The nanobody in this run covered a largely helical surface of a NadR/Ttd14 AAA domain-containing protein from Bacteroidota, where hydrophobic side chains lie beside loops that offer backbone groups and acidic residues.

Target sequence: MCYSNFQTLVIVSSMNRDCKSTRPIRVVLTGVENSGKSTLIKPLAKKLNWPYILELCRENEDVLNGNETFETLLNLHKLNESRVHELRVNTKSMGILCDTGPVVLDFWSKSVFGESIFNYDHEITKIEVDLYLLCSTIEEWEMDPIRVIPDYNTRVQIHRRFRGRLQELNLPFIEVPVMSTSERVEFIEREIKKRFHV

Starting nanobody: EVQLVESGGGLVQPGGSLRLSCAASGRTTSNFLFGWFRQAPGKGRELVASIVGPAGTTYYPDSVEGRFTISRDNAKRMVYLQMNSLRAEDTAVYYCAAGLPPRGFDYYDYWGQGTQVTVSS

Predicted complex (target, then binder):
């Protein structure tokens, strides 16, 4: 058995993976709250002593200028998976953290272009992600007179769509509650340790 | 840099219609996210319509669904809000906003100055 605990959560998919495998686990941060690269991923990586990958779209000039095409997103997916593979093979750590994954690209491509870069759900579920961290939206908001983000109700609806998609795909995930960054780091560390004996 | 200028606000009777326009200048692409926000006295700003990407994917909150329609004309660099069946509670300052396309998150980096809509008999 790759995972066990007395808590009620049991992850059944990918039953051929051993808990003591040499393959590092892959944990993906997703949801509305992970738009800031350093807010959670860096403190979490430091606490776990794990390497991390920030999303490649930050290095893509077309994305930064709003010129991405459907093919841009396809290529970002392929490149990201290649970097994840390379990191996974080369690290001595028990796991790796990724900012963004295939679920975000599924939503992004559908939103902007009207169709997903994934033709079938199994193209997403076959991607080896051991746990998705779905960060809950924050009601409290810093006012910026120049920049406006969607109101709380809209952000809650976006969060629900992420959760619904993860559930529909039967992907392993936990919801990360609204709390301080340091509290979130402690919460996630405990949940990872329970699930993966790391 | 993007600049947004709203027009088309005014006084209208309940049940009436208005069409707001937003002229966008500067560096925008067909991938951009545009939104209309409103702010009534004593209330926070709320999104009332958004449109994103060449697919023209739209979103409306329940309060305006079926009454408001966002559209855009990329050739003219215009974004429109058609408001029908207006009610007194639609009285607010309406703002056009724009941002780069989402990576699962919508951010509006650019704002217009706002245009007043007043629904009164």
């Amino acid at each position: 058995m790759c995972y066990s605990n007395f808590q009620t959560l049991v992850i059944v998919s990918s039953m051929n993976r051993d808990c003591k495998s040499t393959r590092p686990i892959r944990v993906v941060l997703t949801g509305v709250e992970n738009s800031g690269k350093s807010t959670l991923i860096k403190p979490l990586a430091k606490k776990l002593n794990w390497p991390y990958i920030l999303e490649l779209c930050r290095e893509n000039e077309d994305v930064l200028n709003g010129n991405e095409t459907f093919e841009t997103l396809l290529n970002l997916h392929k490149l990201n998976e290649s970097r994840v593979h390379e990191l996974r093979v080369n690290t001595k750590s028990m796991g790796i953290l990724c900012d963004t994954g295939p679920v975000v690209l599924d939503f992004w491509s559908k939103s902007v272009f009207g169709e997903s870069i994934f033709n079938y759900d199994h193209e997403i579920t076959k991607i080896e992600v051991d746990l998705y961290l779905l960060c809950s939206t924050i009601e409290e908001w810093e006012m910026d007179p120049i920049r406006v983000i969607p109101d709380y109700n809209t952000r809650v609806q976006i969060h629900r769509r992420f959760r619904g998609r993860l559930q529909e795909l039967n992907l392993p995930f936990i919801e990360v509650p609204v709390m301080s960054t340091s509290e979130r780091v402690e919460f996630i560390e405990r949940e990872i340790k329970k699930r993966f004996h790391v | 840099e993007v600049q947004l200028v709203e027009s088309g606000g005014g006084l209208v009777q309940p049940g009436g219609s208005l069409r707001l326009s937003c002229a966008a200048s500067g560096r925008t692409t067909s991938n951009f996210l545009f939104g209309w926000f409103r702010q009534a006295p004593g209330k926070g700003r709320e999104l009332v319509a958004s449109i994103v990407g060449p697919a023209g994917t739209t979103y409306y909150p329940d309060s305006v669904e079926g009454r408001f329609t966002i559209s855009r004309d990329n050739a003219k660099r215009m974004v429109y809000l058609q408001m029908n069946s207006l009610r007194a509670e639609d009285t607010a300052v309406y703002y056009c906003a724009a941002g780069l396309p989402p990576r699962g998150f919508d951010y509006y980096d650019y704002w217009g100055q706002g245009t007043q809509v007043t629904v009164s008999s």

Residues are numbered sequentially along each chain, not by an antibody scheme. At the start, the binder's CDR1 lay against the target loop at G66 and E68, CDR2 rested on target S111, V112 and F113, and CDR3 reached toward target W108, E55 and P150. All structures and binding effects here were computed, and none was measured. Each variant was built on and compared with the reference, the best design up to that point.

## Variant 1: R27L

R27L, in CDR1, was expected to reduce affinity. The arginine had only grazed target N65, and the leucine variant could not be placed reliably on the target. So light a contact does not explain the loss, and the starting design remained the reference.

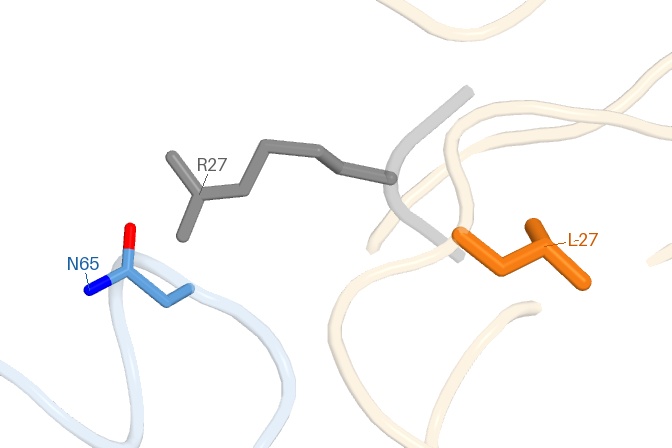
R27L is overlaid on the earlier design's pose near target N65, with the old side chain gray, the new one orange and the target residue blue. Only one of the repeated predictions is pictured each time, with dashes for its possible hydrogen bonds; the description keeps to bonds found in a majority of the models.

## Variant 2: Y59D+L100V+F105I

Y59D+L100V+F105I gave a poorer predicted binder, with no dependable pose. In CDR2, Y59 had rested against target T154 and Q157 and hydrogen-bonded to the latter. In CDR3, L100 had only skimmed target L64, N65 and G66, while F105 had no consistent partner. Trading the tyrosine for a short, charged aspartate is a plausible cause, though the swaps were not tested separately.

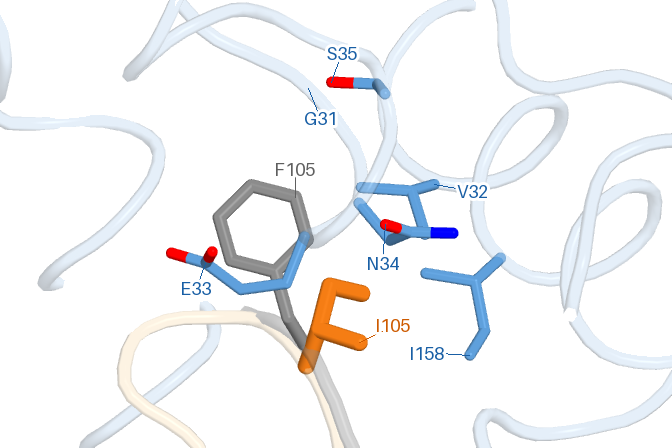
F105I is shown with target G31 through S35 and I158.

## Variant 3: P54A+G104D+F105W

With P54A+G104D+F105W, the modelled interaction got weaker. P54 in CDR2 had fitted against target V112 and F113, whereas in CDR3, G104 had just brushed target I158 and F105 had held no regular contact. The new arrangement was uncertain. Alanine may have given up hydrophobic contact, or aspartate may have brought a charge into nonpolar surroundings, but no single swap can be blamed.

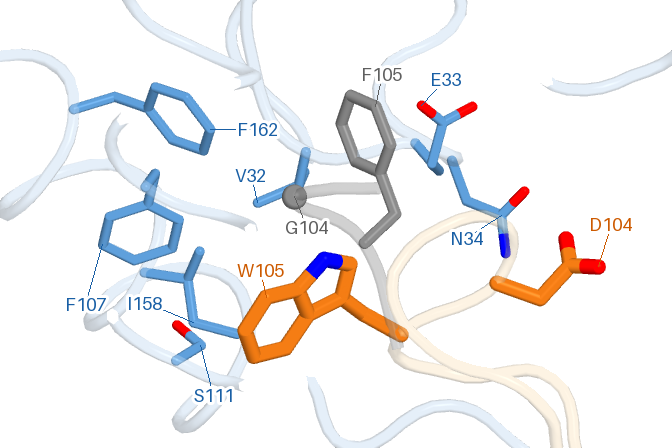
F105W and G104D appear among target residues including E33, F107, S111, I158 and F162.

## Variant 4: Y59W

Predicted affinity decreased with Y59W, in CDR2. Tryptophan is aromatic too, but it is bulkier than tyrosine and lacks its hydroxyl. It may have fitted poorly beside target T154 or forfeited the hydrogen bond to target Q157, although the model settled on no pose that could confirm this.

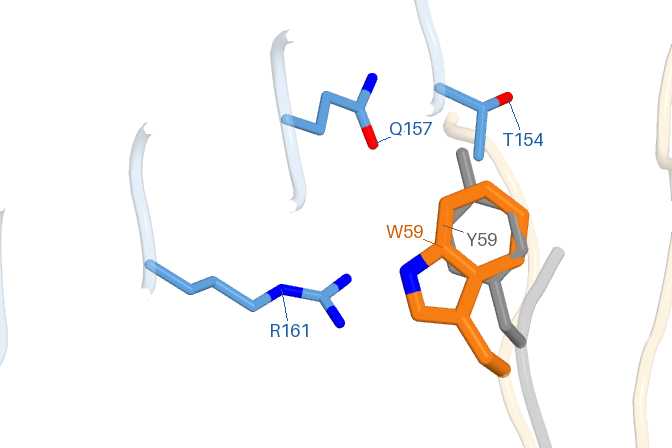
Y59W is shown beside target T154, Q157 and R161.

## Variant 5: A55L

The CDR2 swap A55L brought a predicted loss. A55 had touched target F113 while its backbone hydrogen-bonded to the backbone of target V112. The variant's placement was unclear, but such a bond draws the main chains close together, and there may have been too little room for leucine.

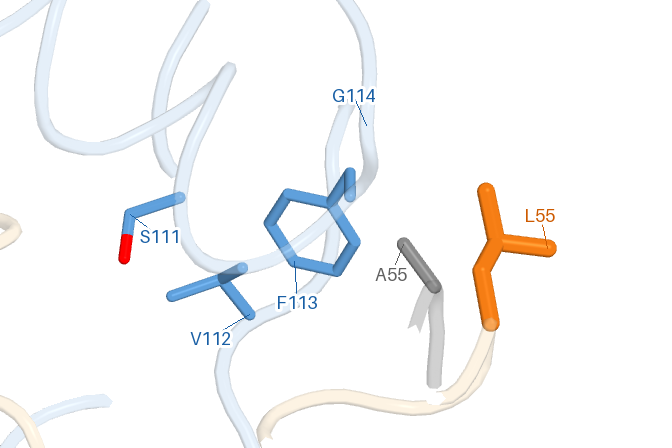
A55L is shown with target S111, V112, F113 and G114.

## Variant 6: R103W+F105L+D109Y

R103W+F105L+D109Y, all in CDR3, was expected to reduce affinity. Of the original residues, only R103 had engaged the target steadily, forming a salt bridge with E55 and lying against C57 and W108, albeit near the like charge of target R58. Tryptophan cannot keep a salt bridge. That may have mattered, but without a trustworthy pose it cannot be separated from effects of the other swaps on loop shape.

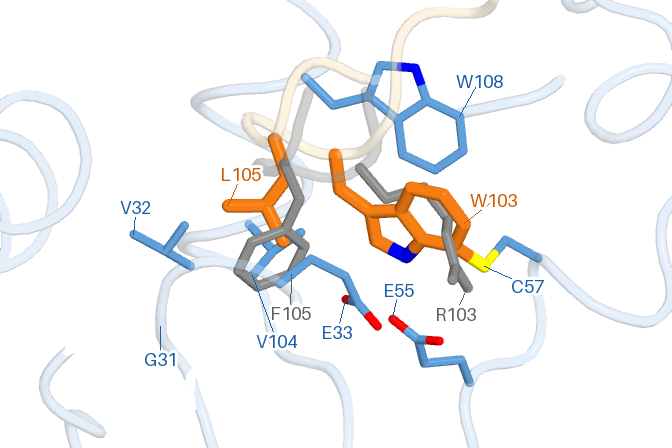
R103W and F105L appear with target residues including E33, E55, C57 and W108.

## Variant 7: T29N+P102F+R103Y

T29N+P102F+R103Y made a poorer predicted binder. T29 in CDR1 had hydrogen-bonded to the backbone of target G66. In CDR3, the backbone of P102 had bonded to target W108, and R103 had paired with target E55. Every swap therefore altered a residue involved in a polar contact, and with the variant's pose unresolved, their individual effects stayed hidden.

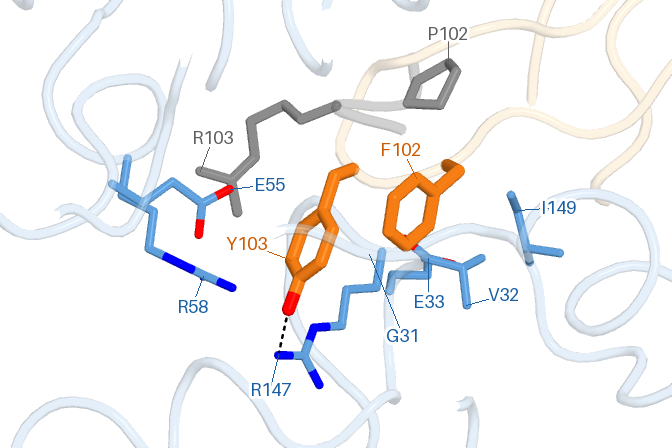
R103Y and P102F appear with target residues including E33, E55, R58 and I149.

## Variant 8: G104L

G104L, in CDR3, was expected to enhance affinity. Glycine, which has no side chain, had made only glancing contact with target I158, while leucine settled against target W108. The gain probably came from covering hydrophobic surface that glycine could not reach. This variant became the reference.

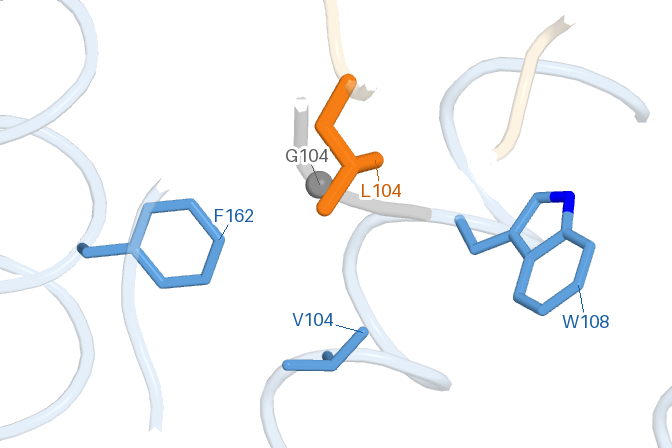
G104L is shown with target V104, W108 and F162.

## Variant 9: N31D

N31D, in CDR1, caused a large predicted loss. N31 had hydrogen-bonded to the backbone of target G66 and E68 and to the E68 side chain, and had also touched target V112. No reliable pose emerged for the variant. Aspartate has nearly the same shape as asparagine, but its charged side chain cannot donate hydrogen bonds and would probably repel E68. N31 was kept.

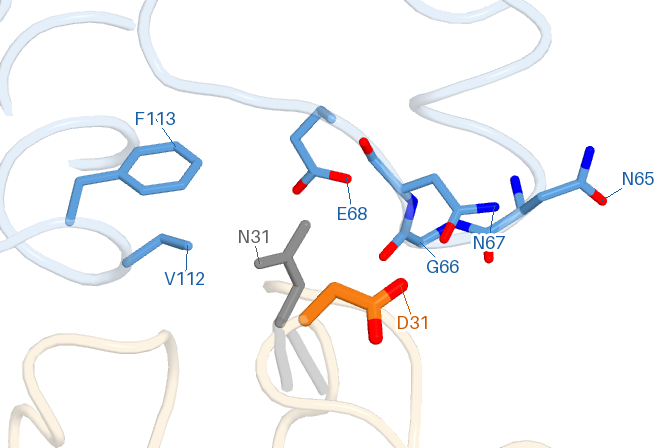
N31D is overlaid on the earlier design's pose beside target N65 through E68, V112 and F113.

## Variant 10: P102F

Predicted affinity increased with P102F, in CDR3. Proline had leaned on target W108; phenylalanine kept that contact and extended to target C57, R58, V63 and L64, suggesting that a broad nonpolar ring suited this patch.

Other binder residues shifted too. F105 came to rest on target F107 and S111, while L104 left target W108, Y59 lost its hydrogen bond to target Q157, and R103 came near the like charge of target R58. P102F had been part of a predicted loss in variant 7, but alongside other swaps and without L104. It now joined G104L in the reference.

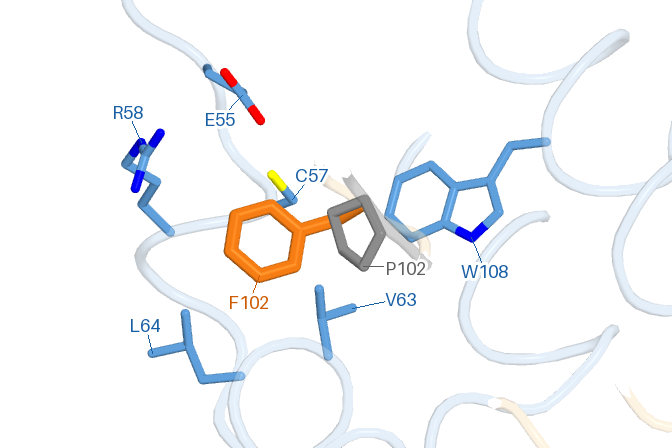
P102F is shown with target E55, C57, R58, V63, L64 and W108.

## Variant 11: G53S

With G53S in CDR2, the modelled interaction got much weaker. Glycine had scarcely met target V112, and the serine variant had no clear placement, so the contacts alone do not account for the drop. The loop may have needed a backbone conformation that glycine adopts easily, or lacked space for even a small side chain.

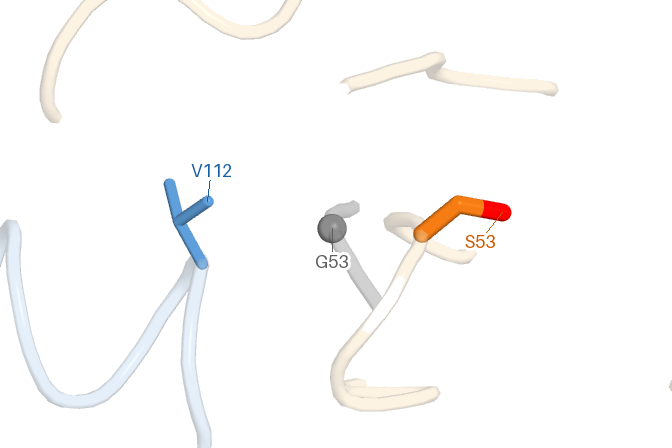
G53S is shown next to target V112.

## Variant 12: T57I

T57I, in CDR2, produced a far poorer predicted binder. Isoleucine still touched target S111 but, lacking threonine's hydroxyl, made no hydrogen bond to its backbone. Nearby, binder V52 lost contact with S111, and binder A55 lost both its backbone bond to target V112 and its contact with target F113. The threonine thus seems to have helped hold the whole loop against the helix.

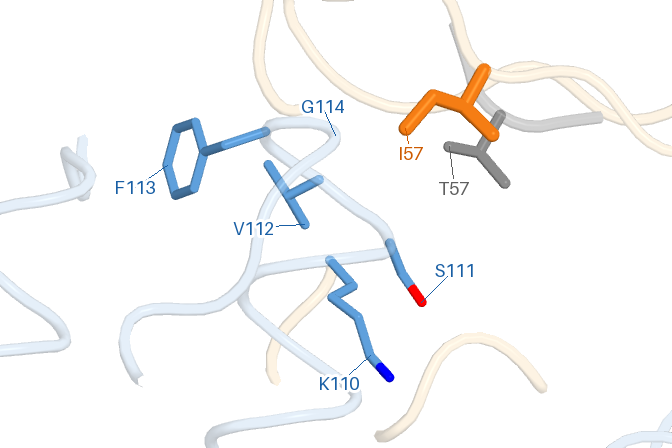
T57I is shown along target K110 through G114.

## Variant 13: T57K+F102L+Y107T

Predicted affinity decreased sharply with T57K+F102L+Y107T. The swaps removed the CDR2 threonine bonded to target S111 and the CDR3 ring that spanned target C57, R58, V63, L64 and W108. Y107, also in CDR3, had merely brushed target N34. The first two swaps are the likelier causes, though none was isolated and the resulting pose was uncertain.

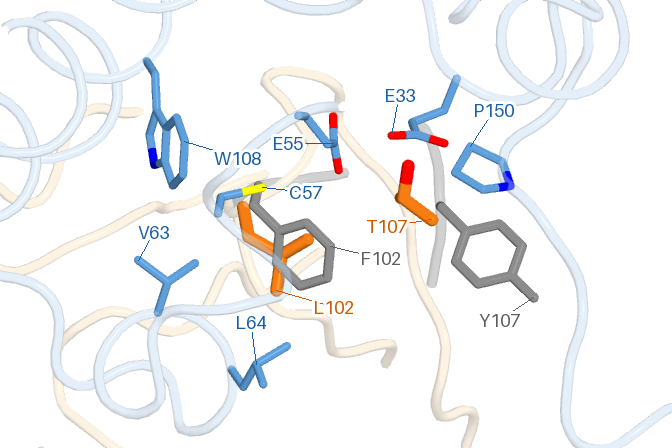
F102L and Y107T appear with target residues including E33, V63, L64, W108 and P150.

## Variant 14: L104G

L104G, which restored the original CDR3 glycine, was expected to reduce affinity greatly. In the reference, L104 now lay against target F162, and without it the model found no convincing pose. The leucine evidently still mattered with F102 present, perhaps by filling hydrophobic space or limiting the loop's flexibility, and it was retained.

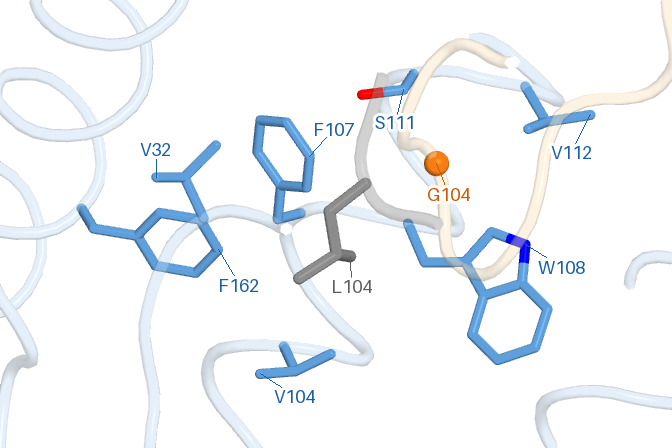
L104G is shown among target residues including V104, F107, W108 and F162.

## Variant 15: G56Q+R103K+Y107E

G56Q+R103K+Y107E brought a predicted gain and became the reference. Position 56 in CDR2 had no lasting target contact before or after. In CDR3, R103 had by now formed a salt bridge with target E33, which lysine only grazed. E107 lightly touched target N34, as tyrosine had, and also target D151. Elsewhere, binder framework residue F37 gained contact with D151, and binder F102 lost target C57. These contacts do not clearly explain the gain, and no one swap can take the credit.

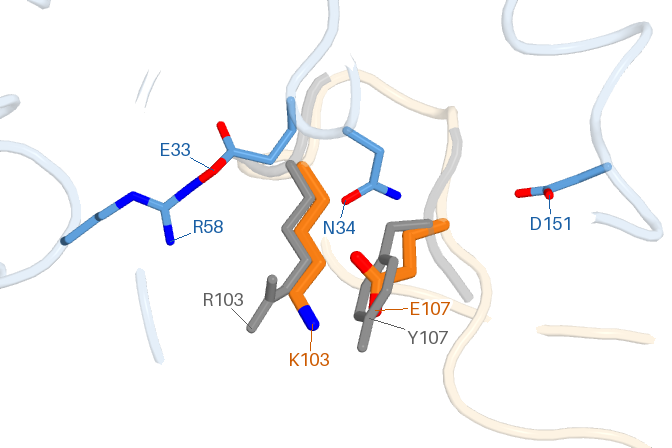
Y107E and R103K are shown with target E33, N34, R58 and D151.

## The final design and what the target favors

The best design was variant 15, which carried G56Q+P102F+R103K+G104L+Y107E. It was a far better predicted binder than the starting nanobody, and its interface was modelled with moderate confidence.

Final nanobody: EVQLVESGGGLVQPGGSLRLSCAASGRTTSNFLFGWFRQAPGKGRELVASIVGPAQTTYYPDSVEGRFTISRDNAKRMVYLQMNSLRAEDTAVYYCAAGLPFKLFDEYDYWGQGTQVTVSS

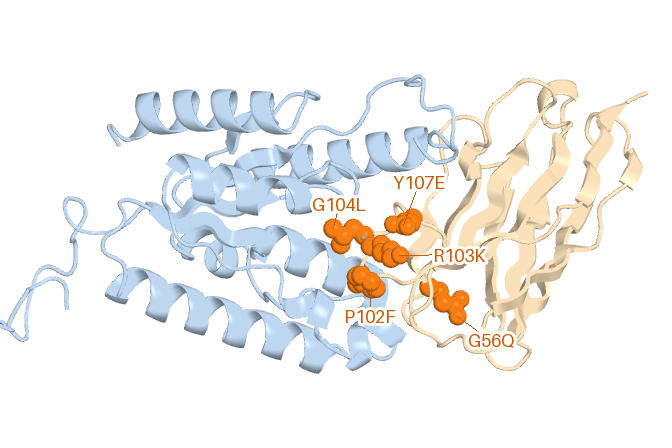
The final complex is shown with the target pale blue, the binder pale orange and the side chains that differ from the start as orange spheres.

The predictions favor large hydrophobic side chains at two CDR3 positions: phenylalanine at 102, against target V63, L64 and W108, and leucine at 104, against target V104 and F162. Single swaps supported both. Beside them, binder F105 covered target F107, S111 and V112, and binder D106 bonded to the backbone of target E33 and N34, though neither was tested alone. A salt bridge from position 103 appeared dispensable in the final combination.

In CDR1 and CDR2, the predictions favor keeping the hydrogen-bonding side chains, above all N31 facing target G66 and E68, and T57 facing target S111. The case is more modest for Y59 at target Q157, and only indirect for T29 at target G66. They also favor a compact CDR2 turn, with glycine at 53 and alanine at 55. They argue against a negative charge at 31, a purely hydrophobic replacement at 57, added bulk at 53, 55 or 59, and a return to glycine at 104.